User: The target is VapC, a bacterial ribonuclease, possibly shown here as a single domain. The binder is a nanobody.
Target sequence: MSFLLDTNVVSELRKPARRADPHVRSWVASRRPSDLYLSVITILEVERGIASLDRRDHIQAQRLQSWLDEQLLDAFAGRILPIDLAAARRAARLHVPDPRPERDALIAATATVNGLTVVTRNTRDFAVLGVAVVNPWESTPR
Starting nanobody sequence: DVQLQASGGGSVQAGGSLRLSCVASQNVEDFFSVGWYRQVPGSQRERVALIDVLGIRYAGSVEGRFTISRDNAKNSIYLQMNNLKPEDSAVYYCRAASDDSYWGQGTQVTVSS

Predicted structure:
Amino acid sequence: MSFLLDTNVVSELRKPARRADPHVRSWVASRRPSDLYLSVITILEVERGIASLDRRDHIQAQRLQSWLDEQLLDAFAGRILPIDLAAARRAARLHVPDPRPERDALIAATATVNGLTVVTRNTRDFAVLGVAVVNPWESTPR
Amino acid sequence: DVQLQASGGGSVQAGGSLRLSCVASQNVEDFFSVGWYRQVPGSQRERVALIDVLGIRYAGSVEGRFTISRDNAKNSIYLQMNNLKPEDSAVYYCRAASDDSYWGQGTQVTVSS
């Protein structure tokens, strides 16, 4: 079984273990790395956050940029999924009858066309989009 | 600030073994990744072995010969280097990284043919 990690999971993994939710850390540690994927939407969101921070705190923004470039992208090399044609077509249909946040629709569509389960704190937001969802904050520690 | 103290380098004949140690001033589980890098003068620092939140990875040139491990109780990471070759000669640096990146001072490994 393979998983698409939402941005909030990635943000939690960046925290030191003493500040991170131990259920999330345990959940990720219990998986094979080859089963864990990211969406390019997560990369967009992280990069956007770094660019925004750079306006207020250049030093911290540089540190986060280094983490993104050297740690996150390297850890998920080959497992960062694009928004391809199939995902785009699927995401478009998710807005009918009720428009949804674009990021949620794109992430859910990416998971659906690739047969992945979405891993997120926001299970309600994704469950209404018809994708399999796991909340690692509510997982049982191993 | 996090401090890293690397040790265990030295001189050895080709085919020999060394074990590098790196002691951190705080829990090594607190980092996104911990690992070992090496550098010869005039070259870029290259990754040798890494433990991150997803698991363990090795440079292709050392896979099967080197083993990275950690001991969370001792705030330490290790690099067991077996079947050493002259091309493994370098200064070895430990690294711990999350938002911030911290480096040890390095320990020299010299492998004679």
């Amino acid at each position: 079984m393979s998983f698409l990690l939402d941005t909030n999971v990635v943000s939690e993994l960046r925290k030191p273990a003493r500040r991170a939710d131990p259920h999330v850390r345990s959940w990720v540690a219990s998986r094979r790395p080859s089963d864990l994927y990211l969406s390019v939407i997560t990369i967009l969101e992280v990069e956007r956050g770094i660019a925004s921070l750079d306006r207020r705190d250049h030093i911290q923004a540089q540190r986060l940029q280094s983490w993104l470039d050297e740690q996150l992208l390297d850890a998920f090399a080959g497992r960062i999924l694009p928004i391809d044609l199939a995902a785009a077509r699927r995401a478009a249909r998710l807005h009918v009858p009720d428009p949804r946040p674009e990021r949620d629709a794109l992430i859910a569509a990416t998971a659906t066309v690739n047969g992945l389960t979405v891993v997120t704190r926001n299970t309600r937001d994704f469950a209404v989009l018809g994708v399999a969802v796991v909340n690692p904050w509510e997982s049982t520690p191993r | 600030d996090v401090q890293l103290q690397a040790s265990g380098g030295g001189s050895v004949q080709a085919g020999g073994s060394l074990r590098l140690s790196c002691v951190a001033s705080q829990n090594v589980e607190d980092f996104f990744s911990v690992g070992w890098y090496r550098q010869v003068p005039g070259s870029q620092r290259e990754r040798v072995a890494l433990i991150d939140v997803l698991g363990i990875r090795y440079a292709g040139s050392v896979e099967g010969r080197f083993t990275i491990s950690r001991d969370n109780a001792k705030n330490s990471i290790y690099l067991q280097m077996n079947n050493l070759k002259p091309e493994d000669s370098a200064v070895y640096y430990c690294r711990a990284a999350s938002d911030d990146s911290y480096w040890g001072q390095g320990t020299q490994v010299t492998v004679s043919s």
How does the starting design sit?

Advisor: Poses and binding outcomes here all come from a structure prediction model; none is measured. Residues are numbered sequentially along each chain. The nanobody lies across target helices and the loops beside them. In its CDR1, D30 pairs with target R18, F32 packs on L13, W67 and Q71, and S33 hydrogen-bonds to Q71. In CDR2, L54 sits on P33, A75 and F76, while R57 pairs with D74, as does R47 from the framework. In CDR3, R95 pairs with E70, D99 with R14 and D100 with R63. This is the first reference.

User: Take R95->N with D100->Q. The old residues form salt bridges with target E70 and R63. Say what this mutant does to the interaction.

Advisor: Nothing notable; the predicted interaction holds, and the reference stays. N95 has no steady target contact, while Q100 still packs on R63. Both changes remove a charge, so these two salt bridges may contribute little overall.

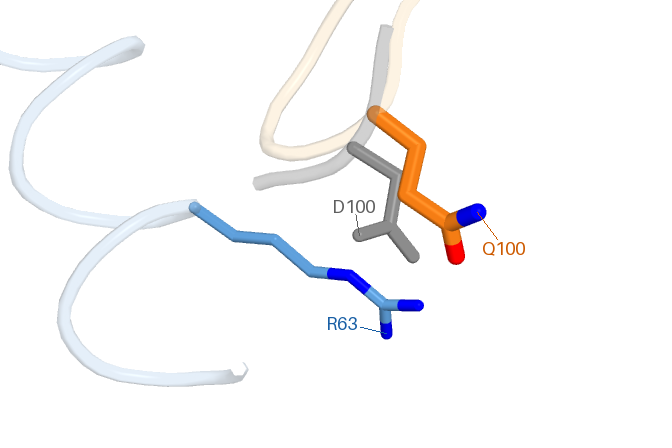
D100->Q beside target R63, with the old side chain gray, the new one orange and the target blue. The close-ups each come from a single predicted structure, whose polar contacts are dashed; a bond that most other predictions lack is treated as absent in the text.

User: Now F32->L with D100->N. F32 packs on target L13, W67 and Q71; D100 pairs with R63. Does this mutant hold on more tightly?

Advisor: Seemingly not; its predicted grip loosens greatly, so the reference stays. The model settles on no reliable placement, so there are no new contacts to read. Leucine lacks the aromatic ring that F32 lays near W67, and N100 lacks the charge for R63. Either could matter, and the pair doesn't separate them.

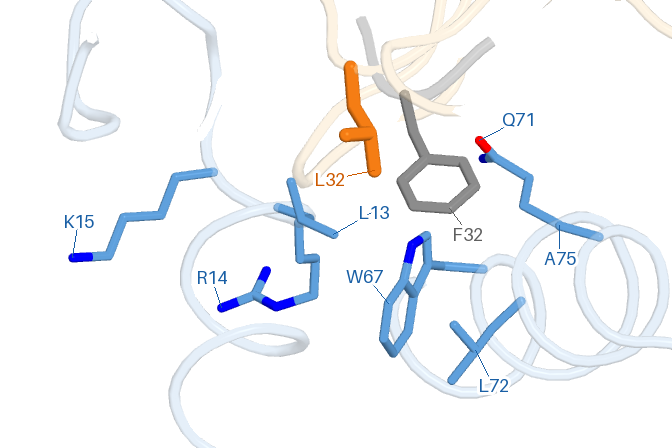
F32->L near target L13, W67 and Q71.

User: What about L54->I with R95->Q? L54 packs on target P33, A75 and F76, and R95 pairs with E70. Does this leave predicted binding unchanged?

Advisor: No, it goes down, and the reference stays. I54 keeps P33 and F76 but loses A75; Q95 has only a slight contact with Q71. Isoleucine's different branching may fit this nonpolar patch less well, though the change at 95 could share the blame.

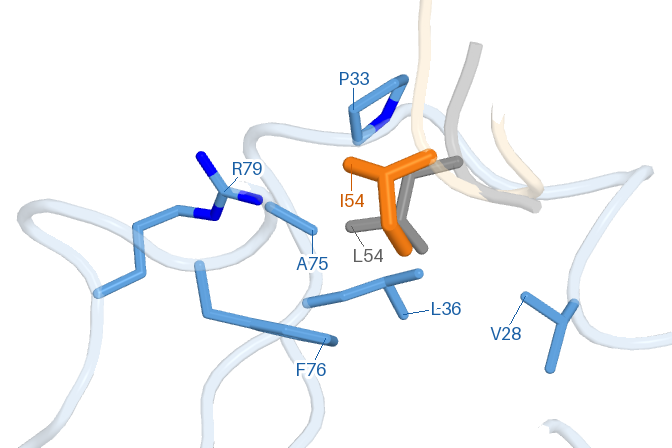
L54->I near target P33, A75 and F76.

User: Next, R57->K with R95->Y. R57 packs on and pairs with target D74; R95 pairs with E70. Give a verdict: tighter, looser or same?

Advisor: Tighter, by prediction, and this mutant becomes the reference. K57 keeps the salt bridge to D74 and adds a hydrogen bond to that residue's backbone. Y95 gives up E70 but hydrogen-bonds to Q71. Both positions thus keep a polar partner, which may help, but credit can't be divided. Binder D52 now lies close to D74, two negative charges near each other.

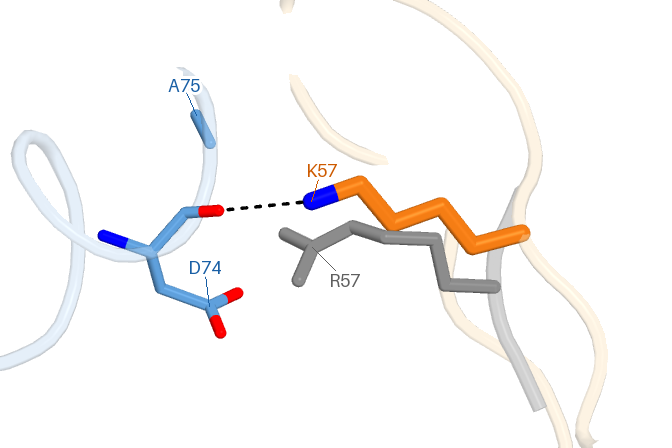
R57->K beside target D74 and A75.

User: On that new reference, try G55->E. G55, in CDR2, only grazes target P33. Would the binder hold on more firmly with this change?

Advisor: No, about as firmly as before, according to the model, so the reference stays. E55 packs on P33 and D30 gains packing on R18, but V53 loses its contact with L13. The gains and the loss may roughly cancel; a charged side chain has no charge to pair with on a proline.

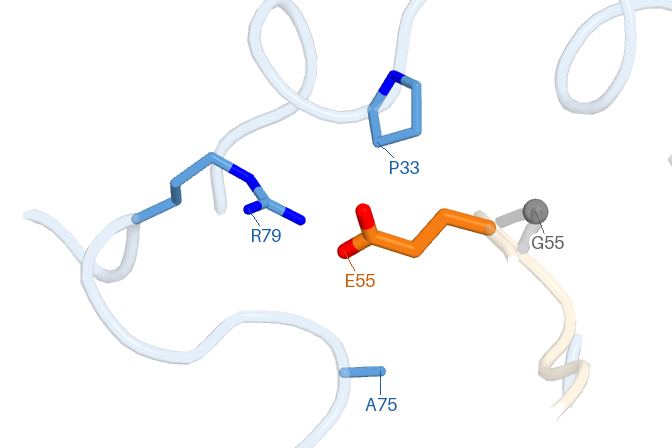
G55->E near target P33, A75 and R79.

User: Consider L54->F. The leucine packs on target P33, A75 and F76. Say what the change does to the interaction.

Advisor: It loosens the predicted interaction by a large margin, and the reference stays. No trustworthy pose emerges, so the new ring's contacts are unknown. Phenylalanine is also nonpolar, which suggests that its greater bulk, rather than its polarity, is the problem.

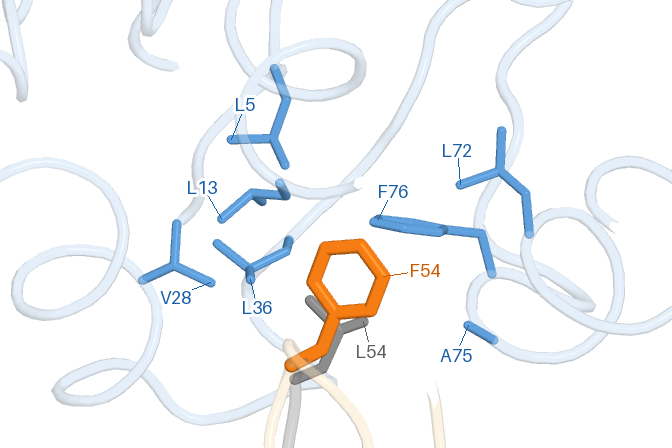
L54->F near target L13, V28, A75 and F76.

User: How about D52->E with D99->P? D52 sits near target D74, like charge to like charge; D99 pairs with R14 and packs on R63. Does this mutant hold on more tightly?

Advisor: Seemingly not; its predicted grip loosens severely. The reference stays, and the model offers no dependable pose. E52 keeps the negative charge near D74, and proline is rigid, so either change might hurt. The contacts can't say which does.

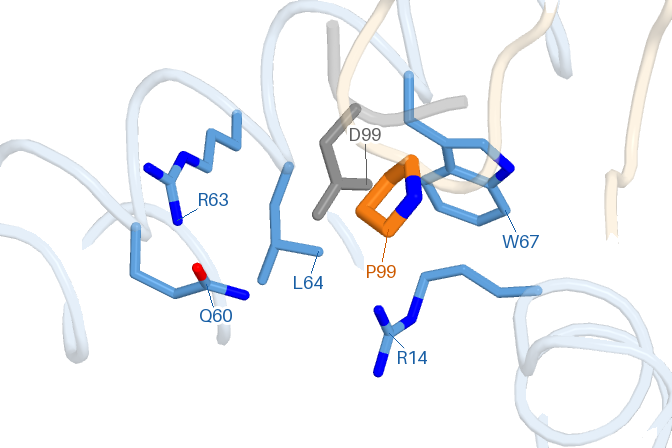
D99->P near target R14, R63 and L64.

User: Then V53->W. V53, in CDR2, packs on target L13. Does that leave predicted binding unchanged?

Advisor: No, it goes down sharply, and the reference stays. The new side chain has no confidently placed contacts. Tryptophan is far larger than valine, so crowding is a reasonable inference.

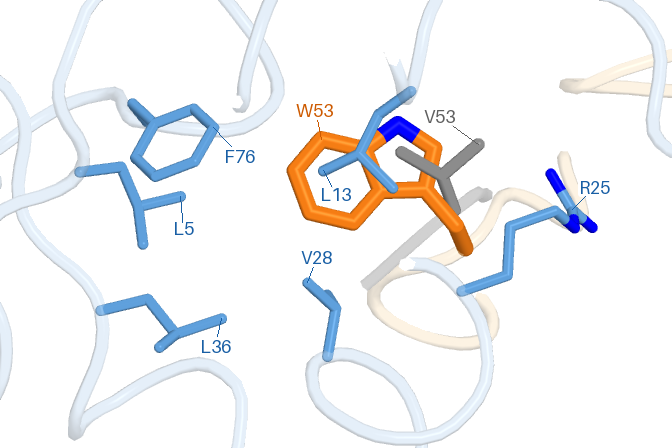
V53->W near target L13, V28 and F76.

User: Go back to CDR3 with D99->M alone. D99 pairs with target R14 and packs on R63. Tighter, looser or same?

Advisor: Tighter, the model predicts, and this becomes the reference. M99 drops the salt bridge and packs on R63 and L64, while D30 adds packing on R18. A long, nonpolar side chain probably suits L64 better than an acid does.

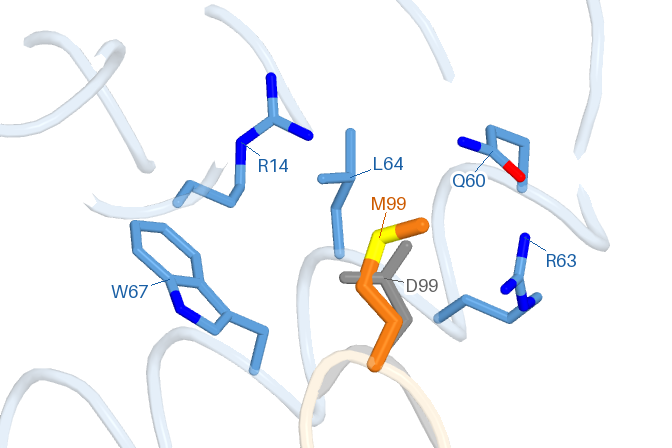
D99->M near target R14, R63 and L64.

User: With M99 in place, try F32->S and V53->D. F32 packs on target L13, W67, Q71, L72 and A75; V53 packs on L13. Would this mutant hold on more firmly?

Advisor: No, far less firmly, by prediction. The reference stays, and no pose is reliable enough to read. Serine is small and polar, and aspartate is charged, so both are poor replacements for nonpolar packing. Their separate effects remain unknown.

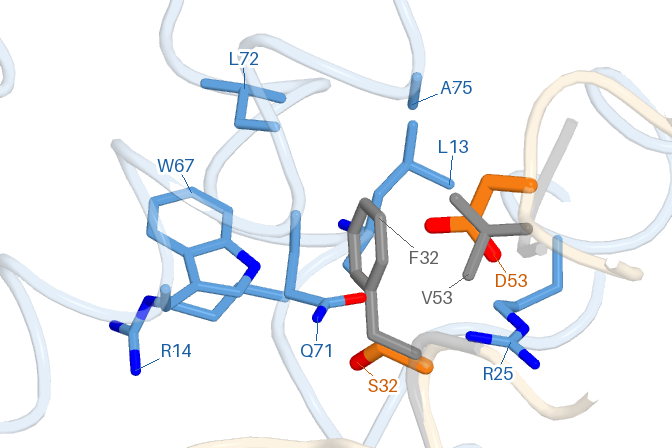
F32->S and V53->D laid onto the earlier design's pose, near target L13, W67 and L72.

User: What about V53->M alone, given that V53 packs on target L13? Say what it does to the interaction.

Advisor: It loosens the predicted interaction greatly, so the reference stays. M53 packs on Q71 and L72 instead of L13. The backbone of E29 gains a hydrogen bond with the backbone of A17, but D30 loses P16 and F32 loses A75. The longer side chain may disturb its CDR1 neighbors.

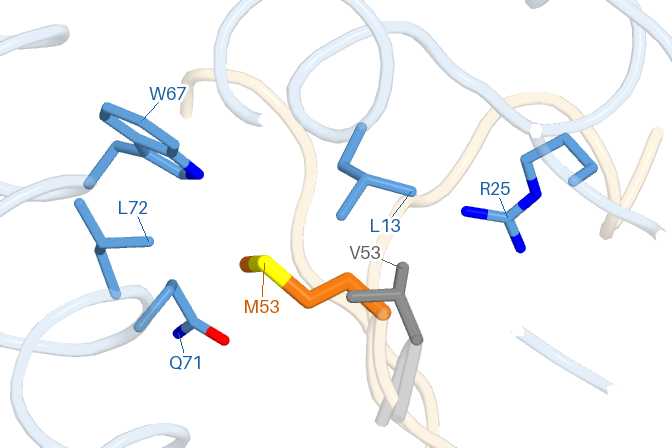
V53->M near target L13, Q71 and L72.

User: In CDR1, change D30->Q and S33->N. D30 packs on target P16 and R18 and pairs with R18; S33 hydrogen-bonds to Q71. Does this mutant hold on more tightly?

Advisor: Seemingly not; its predicted grip loosens drastically, and the reference stays. The model finds no convincing pose. Glutamine can't supply the negative charge that pairs with R18, a likely cost, but N33 is bulkier than serine and may contribute too.

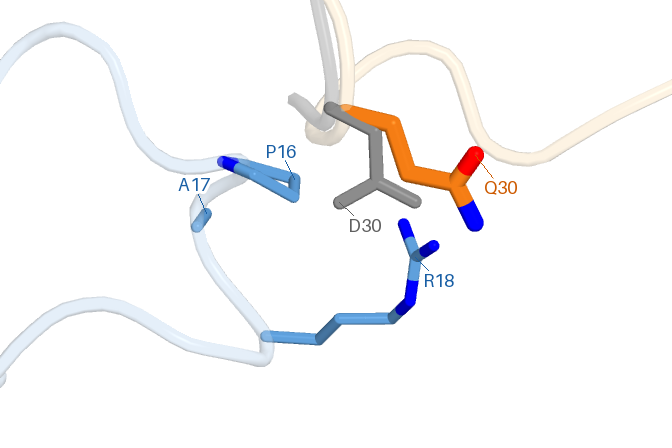
D30->Q laid onto the earlier design's pose, near target P16, A17 and R18.

User: Now D52->N alone. D52 still sits near target D74, both negative. Does this leave predicted binding unchanged?

Advisor: No, it goes up, and this mutant becomes the reference. N52 makes only a slight contact with A75, so new packing hardly explains the gain. Removing a negative charge near D74, at almost the same size, is the likelier reason.

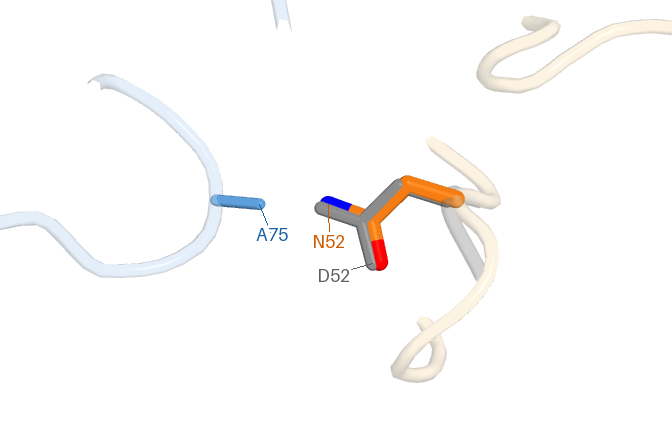
D52->N beside target A75.

User: From there, try L54->S. L54 packs on target P33, A75 and F76. Tighter, looser or same?

Advisor: Looser, and by a wide margin in the model's estimate. The reference stays, with no firm pose for the mutant. Serine is smaller and polar, so it likely can't replace leucine's nonpolar packing.

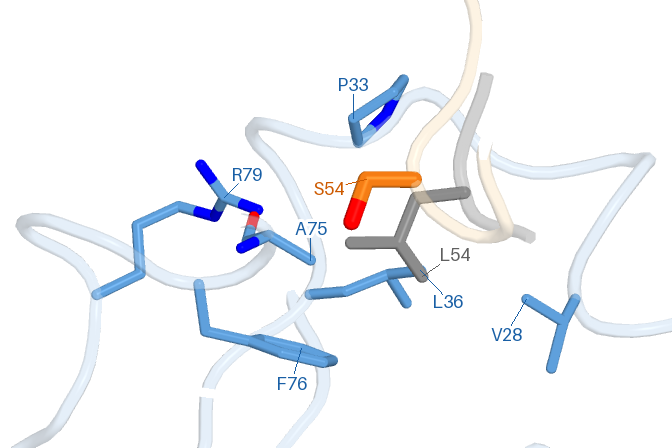
L54->S laid onto the earlier design's pose, near target P33, A75 and F76.

User: And K57->Y with S98->V? In this reference K57 has only light contact with target D74 and A75, and S98 with W67 and Q71. Would the binder hold on more firmly?

Advisor: No, less firmly, the model predicts, and the reference stays. Y57 has no steady contact; V98 touches R14, W67 and Q71 only lightly. D30 also loses its packing on R18. Tyrosine lacks lysine's positive charge near D74, which may matter, but the two changes aren't separated.

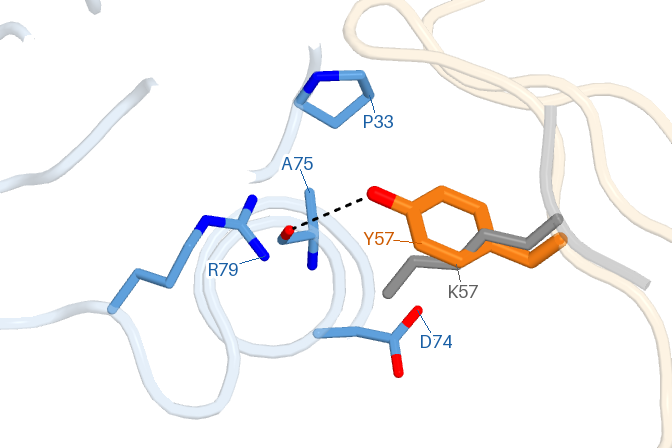
K57->Y near target P33, D74 and A75.

User: Return to L54->F, now on the reference with N52 and M99. L54 still packs on target P33, A75 and F76. Say what the change does here.

Advisor: It loosens the predicted interaction greatly, and the reference stays. This time the ring can be placed: F54 packs on L13, V28, A75 and F76, but not P33. D30 loses packing on R18, and F32 loses A75. More contacts at one position don't guarantee a better fit; the larger ring may disturb its neighbors.

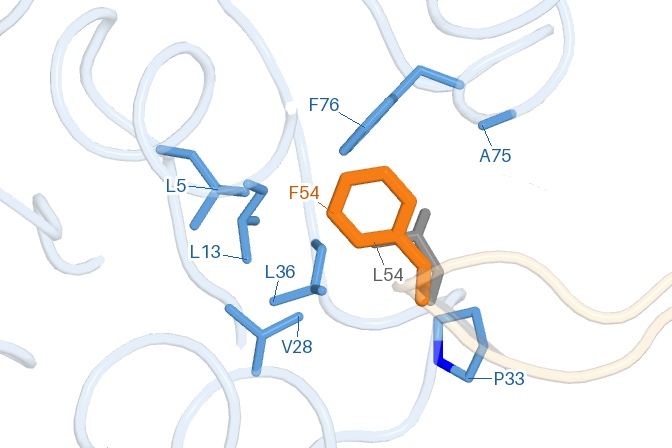
L54->F near target L13, V28, P33, A75 and F76.

User: Which design is best overall, then?

Advisor: The reference carrying D52->N, R57->K, R95->Y and D99->M, predicted to bind far better than the start.
Best design: DVQLQASGGGSVQAGGSLRLSCVASQNVEDFFSVGWYRQVPGSQRERVALINVLGIKYAGSVEGRFTISRDNAKNSIYLQMNNLKPEDSAVYYCYAASMDSYWGQGTQVTVSS

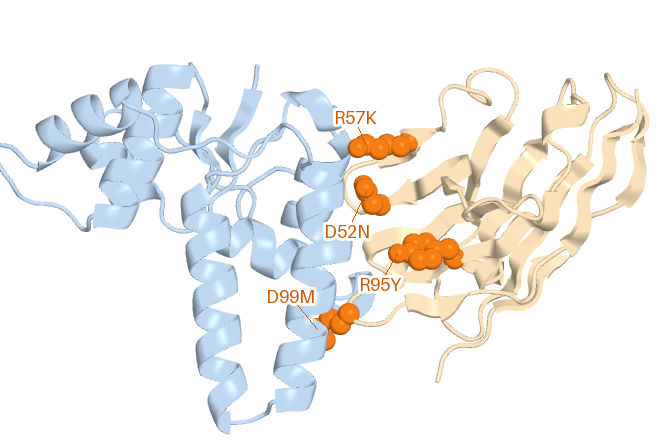
The whole complex, target pale blue and binder pale orange, with side chains that differ from the start as orange spheres.

User: So what does this target want from a binder?

Advisor: The predictions favor a nonpolar core with well-placed charges around it. Leucine at 54 is the clearest need: phenylalanine and serine each fail alone, and isoleucine does worse in a pair. Position 53 favors compact, nonpolar valine; tryptophan and methionine fail alone, and aspartate fails in a pair. F32 appears to want its aromatic ring against W67 and its neighbors, though both replacements were tested with other changes.

At the edge, D30 pairs with R18 and S33 hydrogen-bonds to Q71. Keeping both is prudent, but they were only changed together. Near D74, avoid a negative charge at 52, where asparagine helps alone. A positive charge at 57 looks suitable, with less certainty. In CDR3, methionine at 99 helps alone by packing near R63 and L64, while tyrosine at 95 comes with an improved pair. D100 still pairs with R63, but its loss is tolerated in one pair, so its importance is unsettled.